# A nanobody interface with head decoration protein D

A leucine held between aromatic and aliphatic nanobody side chains distinguished the site on the target, bacteriophage lambda head decoration protein D from Brevibacillus. All structures and binding effects described here were predicted by computation, and none was measured.

Target sequence: MLTQDRNTKQMATADRLILPIAANTVIYQGGLVAINAAGEAVPAAATAGLKVAGRAEAHVDNRYSGTGENSIAVGRGIFLYRNSTANPVTAAQLLEDCFVEDDETVRVSTAGTNIRAGKVISLDAKGVWVEIR

Starting nanobody: QVQLVESGGGLVQAGGSLRLSCAASGLTSSIFLVGWFRQAPGKEREFVAAILKDGSTLYADSVKGRFTISRDNSKNTQYLQMNSLKPEDTAVYYCAAVTIRYGGRPTADTYWGQGTQVTVSS

Co-folded model of the target and the binder:
């Protein structure tokens, strides 16, 4: 039981994640990042088992190292990604989920593998504003 | 805190018109999107129309050319003008607003009104 004030320390902010990068992997700054089953960061793709984590805050090249020395900071928030040409997000998806096409592009759901990218907050001519929490 | 109040619903014959209003209070300067959604009995809520922050408008395909969304910034009120109404437009119409909080991670907050009934008879 406390009898005086406590300087309770906190860890780094909850708005960013630090993730180990998978072996033989390059992550580009601004790219959409997912976590694989091993808990490692990879570029987001329409691949079963991936879970989107956020936007890459830096360019990190892990092609020639399999060590935890290579980690990526991933930001969460609201970001502008490209809209798919083949399977575009439309106004019908406002305030609904959109899905990963690749590490720079989001789409609507398809018959294949659908990996959630985030919530569609808005659309414009440059792409889709996606909230990633 | 944001509060949205809809008005202007009612019963109208097919081919008629109604004008819905949505008055917002407790607004912050961070209003990102305002719009309308509707839900018919036994169906999921669906998008109808929206005004984006930059003033551009979006419409569901089913209402394009018949519905017009507008905003009066001096009154913090948005309007949905519904023309050439069809029985298929019968639903509860909900006003929505999206705000963005900036402080740490940007976060979108969505607010909903209580809804107003629109009934279009044949």

Numbering ran sequentially along each chain, without an antibody scheme. That leucine, target Leu95, lay against binder Phe37, Val98 and Trp112. The binder's third complementarity-determining region (CDR3) also reached target Asp15, Ile78 and Ile121.

## The CDR2 and CDR3 contacts

Judged against the start, the mutant with glutamate in place of Leu58 and tyrosine in place of Arg105 had a firmer predicted hold and became the working design. Position 58 still met target Ala91. Arg105 had touched target Asp15 but sat near the like-charged Arg76, whereas tyrosine covered both, along with target Ala14, Gly77 and Arg133. Broader packing and less repulsion may have contributed.

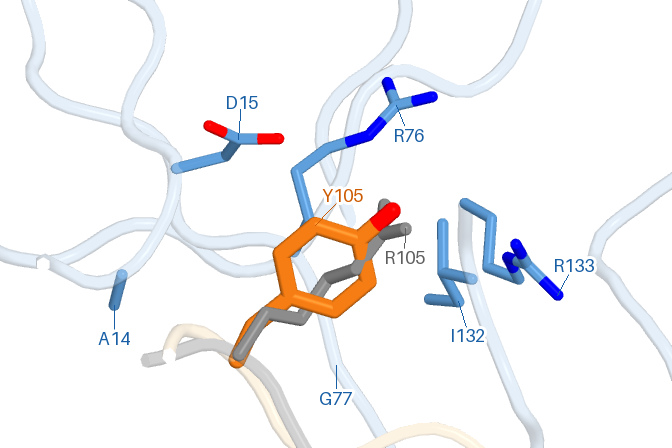
Tyrosine (new, orange) in place of Arg105 (old, gray), beside target Asp15, Arg76 and Arg133 (blue). These views use one predicted model apiece and draw its polar contacts as dashes; some don't hold up in repeat predictions, and the text doesn't count them.

With tryptophan in place of Glu58 and histidine in place of Tyr105, the binder was predicted to grip worse. Tryptophan added contact with target Leu94 and Leu123, but histidine kept only target Asp15, a loss that may have outweighed the gain.

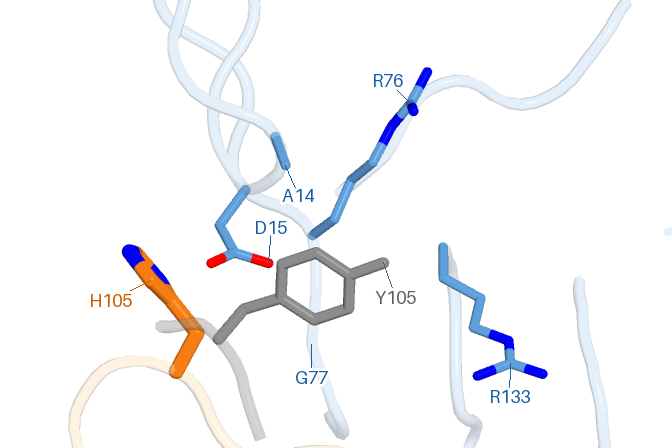
Histidine in place of Tyr105, beside target Asp15, Arg76 and Arg133.

Carrying histidine in place of Leu52 and phenylalanine in place of Pro106, the next mutant was expected to be a weaker binder than the working design. Leu52 had grazed target Leu94 and Leu123, while histidine rested against Ser122. Position 106 stayed on target Ile78. These contacts did not explain the decline.

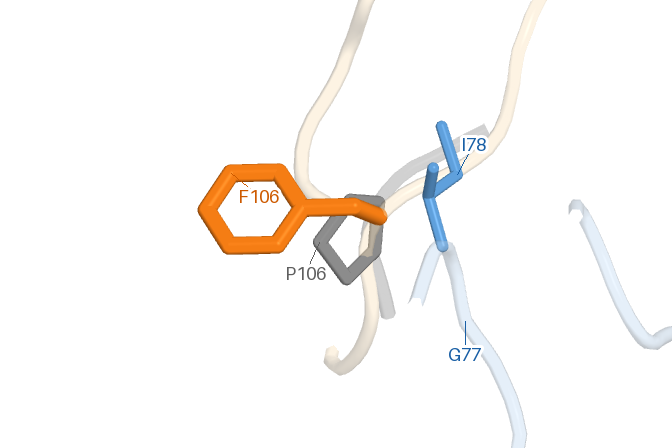
Phenylalanine in place of Pro106, beside target Gly77 and Ile78.

## The base of CDR3

With phenylalanine in place of Ser29 and isoleucine in place of Thr110, the modelled binder held the target about as firmly, and neither edit was kept. Position 29 made no lasting contact in either form. Isoleucine traded threonine's hydrogen bond to target Lys119 for packing against that lysine and Leu95, apparently an even exchange.

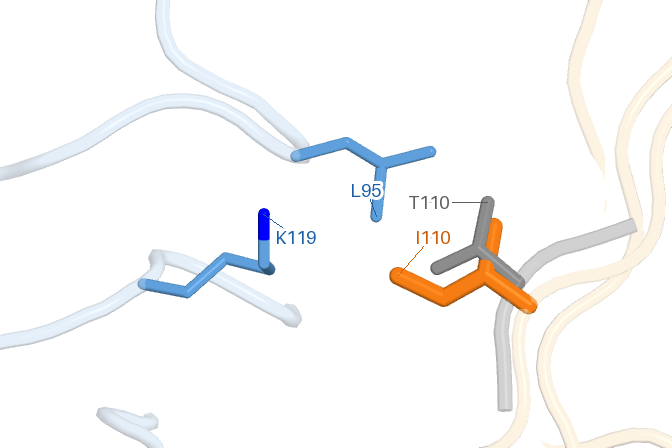
Isoleucine in place of Thr110, beside target Leu95 and Lys119.

Arginine in place of Tyr105, with isoleucine in place of Thr110, was predicted to leave the nanobody about as able to bind, so the working design stood. Isoleucine repeated its exchange. Arginine kept tyrosine's target partners except Ala14, despite the nearby positive charge of Arg133, suggesting that this patch did not strictly require a ring.

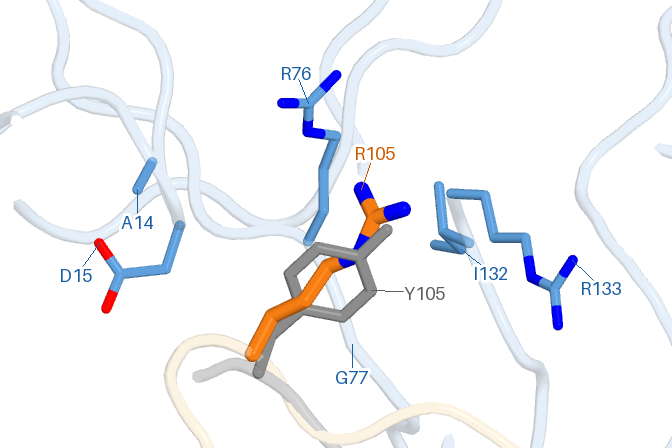
Arginine in place of Tyr105, beside target Asp15, Arg76 and Arg133.

## Central CDR3 and the CDR2 flank

Together, methionine in place of Glu58, tryptophan in place of Tyr105 and tyrosine in place of Ala108 appeared severely detrimental to predicted binding. The mutant could not be placed reliably, leaving its contacts unknown. Ala108 had lain against target Ile121 with a backbone hydrogen bond to Glu131, a close approach that a bulky ring might obstruct.

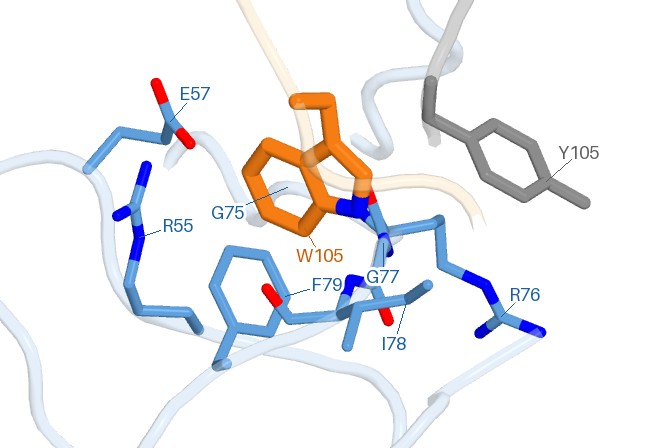
Tryptophan in place of Tyr105, overlaid on the earlier pose near target Arg76, Gly77 and Ile78.

Against the working design, the computed hold of the mutant with asparagine in place of Leu52 and leucine in place of Tyr105 was far looser. No dependable complex emerged. Removing the broadly packed ring while putting a polar group near target Leu94 and Leu123 may have disturbed both patches.

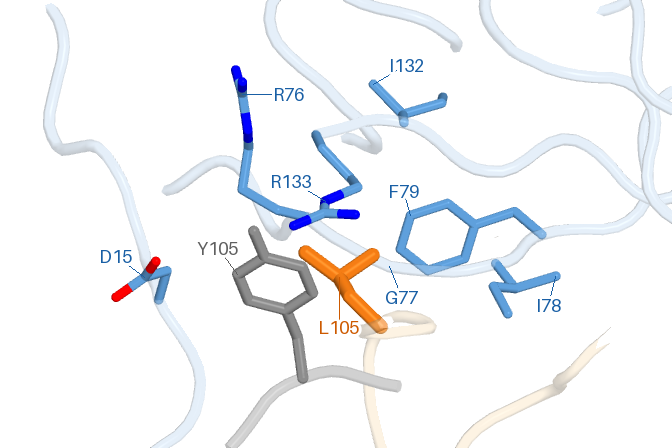
Leucine in place of Tyr105, overlaid on the earlier pose near target Asp15, Arg76 and Arg133.

With tyrosine in place of Leu52, aspartate in place of Glu58 and serine in place of Gly104, the modelled binder gripped worse and sat differently. Tyrosine now met target Lys51. Aspartate, away from target Ala91, touched Ala48 and hydrogen-bonded to the Gly49 backbone. Position 104 remained unengaged. The new contacts apparently did not compensate for the shift.

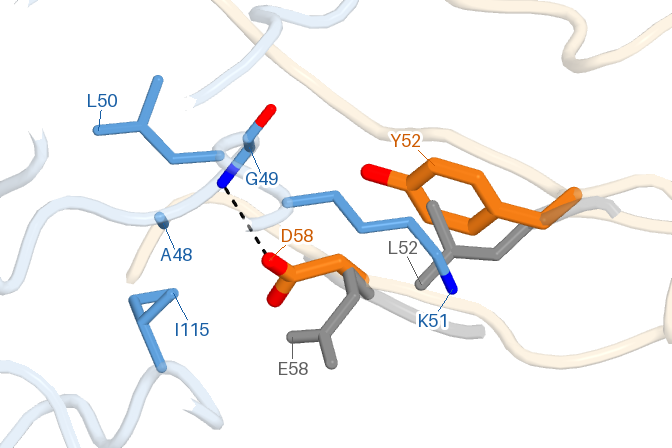
Tyrosine in place of Leu52 and aspartate in place of Glu58 near target Ala48, Gly49 and Lys51, with the old binder overlaid on the new pose.

Carrying serine in place of both Leu52 and Pro106, the nanobody was predicted to be a far weaker binder. Its placement was uncertain. Serine offers little nonpolar surface to target Ile78, proline's former partner, and may also have made the loop more flexible.

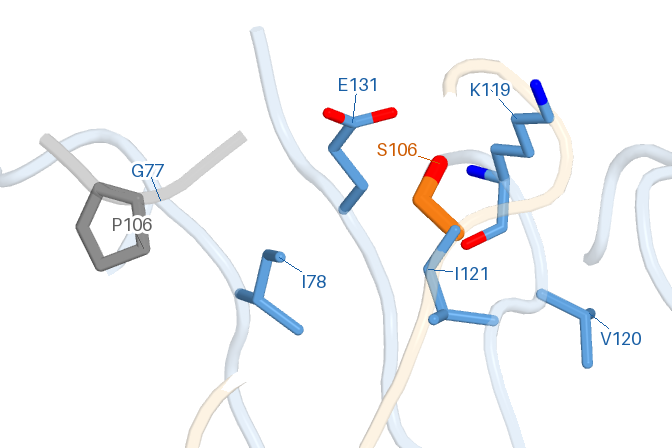
Serine in place of Pro106, overlaid on the earlier pose near target Gly77 and Ile78.

With proline in place of Glu58, asparagine in place of Thr107 and valine in place of Ala108, the binder was computed to hold much less firmly. No convincing arrangement was found. Thr107 had only brushed the target, but branching at 108 might have crowded target Ile121, and proline might have distorted CDR2.

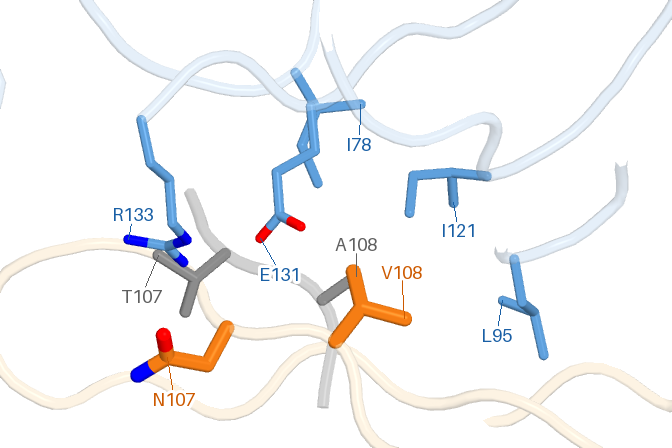
Valine in place of Ala108 and asparagine in place of Thr107, beside target Ile121, Glu131 and Arg133.

Aspartate in place of Glu58, proline in place of Val98 and isoleucine in place of Gly104 were expected to leave the nanobody far less able to bind. Its contacts could not be assigned. Val98 had lightly touched target Leu95 and Ile121, and Gly104 had no regular partner, so altered backbone geometry was a plausible cause.

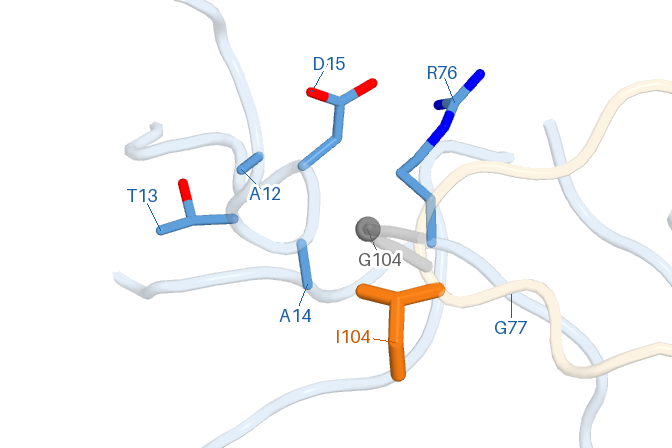
Isoleucine in place of Gly104, overlaid on the earlier pose near target Ala14, Asp15 and Arg76.

Valine in place of both Tyr105 and Thr110 appeared largely inconsequential for predicted binding, and the pair was not retained. Val105 kept only target Asp15 and Arg76, while Val110 exchanged the hydrogen bond to target Lys119 for contact with Leu95. Packing gained there may have offset packing lost at 105.

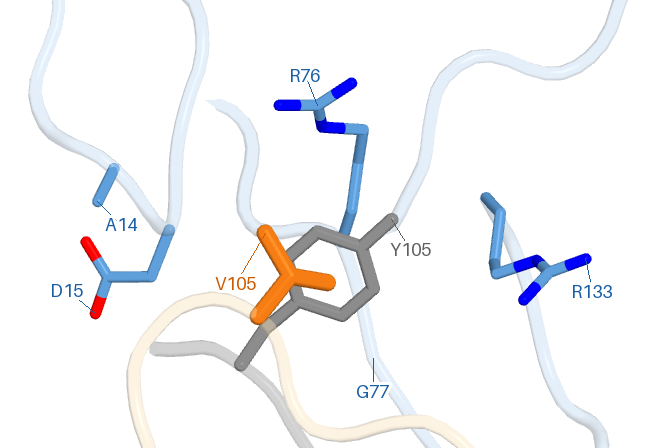
Valine in place of Tyr105, beside target Asp15, Arg76 and Arg133.

## Around target Ile78 and Ser122

The mutant with lysine in place of Tyr59 and tyrosine in place of Pro106 had a firmer computed hold than the working design, which it replaced. Position 59 had no persistent partner before or after, and 106 still met target Ile78. Elsewhere, binder Phe32 regained target Ile121 and Ser122, and binder Leu33 reached target Leu95. Phe32 had done likewise in unimproved mutants, so the cause remained unclear.

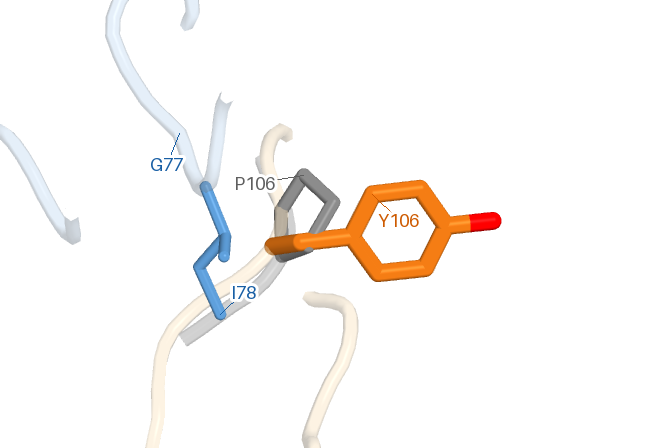
Tyrosine in place of Pro106, beside target Gly77 and Ile78.

With phenylalanine in place of Leu52 and isoleucine in place of Arg101, the binder was predicted to grip far worse. No trustworthy complex resulted, despite the removal of a like charge near target Arg133. A ring may have fitted poorly where leucine had skimmed target Ser122 and Leu123.

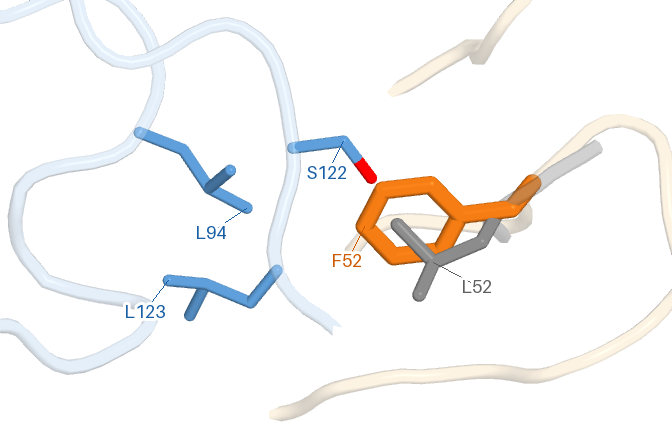
Phenylalanine in place of Leu52, overlaid on the earlier pose near target Leu94, Ser122 and Leu123.

Carrying isoleucine in place of Leu52 and methionine in place of Tyr105, the nanobody was expected to be a much weaker binder. Isoleucine merely grazed target Ser122, and methionine lost target Ala14, Gly77 and Arg133. Valine at 105 had shed the same partners without a net penalty, so those losses alone did not explain the drop.

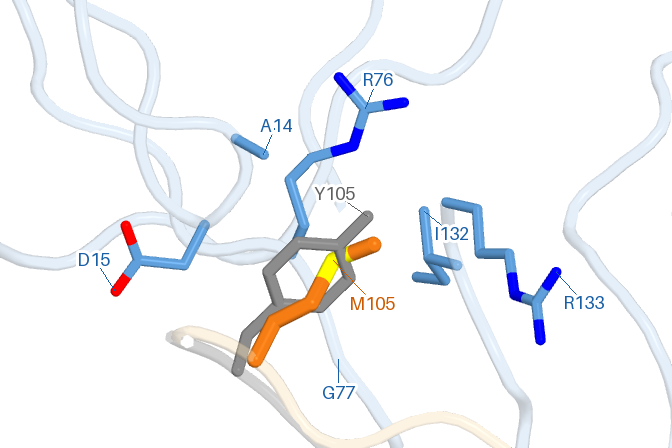
Methionine in place of Tyr105, beside target Asp15, Arg76 and Arg133.

With valine in place of Leu52, leucine in place of Glu58 and isoleucine in place of Thr110, the modelled binder held more firmly and became the working design. Valine lightly touched target Ser122, and position 58 moved from target Ala91 to Leu94. Isoleucine again traded a hydrogen bond for packing against target Leu95 and Lys119. Nonpolar side chains plausibly suited these target leucines, although no edit was isolated.

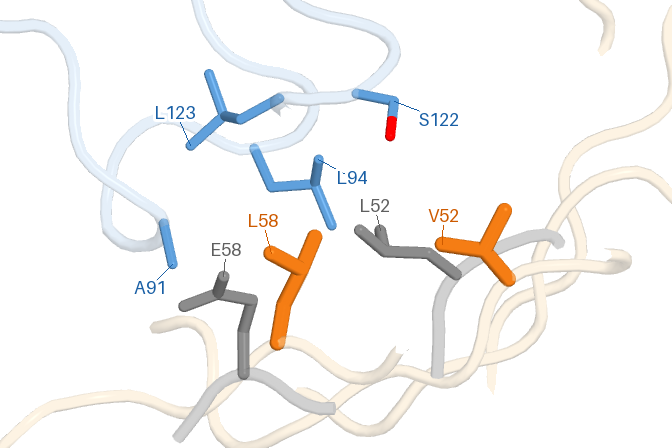
Leucine in place of Glu58 and valine in place of Leu52, beside target Ala91, Leu94 and Ser122.

Glutamine in place of Val52 and arginine in place of Ala108 were predicted to leave the nanobody far less able to bind. It found no reliable position. Alanine had met target Ile121 and made backbone hydrogen bonds to Glu131 and Arg133, where a long cation might have been both crowded and repelled.

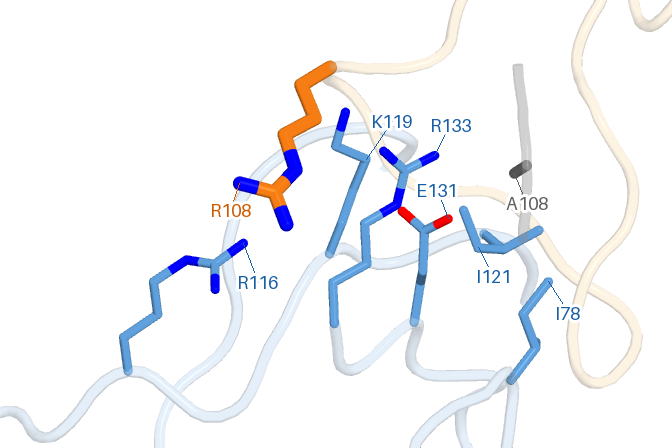
Arginine in place of Ala108, overlaid on the earlier pose near target Ile121, Glu131 and Arg133.

## The interface as a whole

The best design differed from the start by Val52, Lys59, Tyr105, Tyr106 and Ile110, with Leu58 restored. It was predicted to bind far better, through a confidently modelled interface.

Final sequence: QVQLVESGGGLVQAGGSLRLSCAASGLTSSIFLVGWFRQAPGKEREFVAAIVKDGSTLKADSVKGRFTISRDNSKNTQYLQMNSLKPEDTAVYYCAAVTIRYGGYYTADIYWGQGTQVTVSS

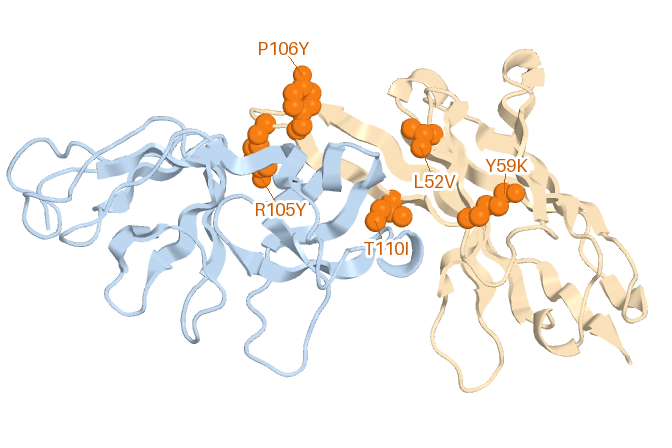
The final complex, with the target pale blue, the binder pale orange and side chains differing from the start as orange spheres.

The predictions favored nonpolar cover for target Leu94 and Leu95, supplied by binder Leu33, Phe37, Phe47, Leu58, Val98 and Ile110. Binder Phe32 covered target Ile121, while binder Ile100 and Tyr106 met target Ile78. Tyrosine at 105 spanned the patch around target Asp15 and Arg76, although arginine and valine were tolerated alongside a nonpolar residue at 110.

They also favored compact side chains: alanine at binder position 108, where backbone hydrogen bonds joined the proteins, and valine or leucine at 52. Larger residues at 108, polar or aromatic residues at 52, and new prolines at 58 or 98 appeared best avoided, though each was tested only alongside other edits.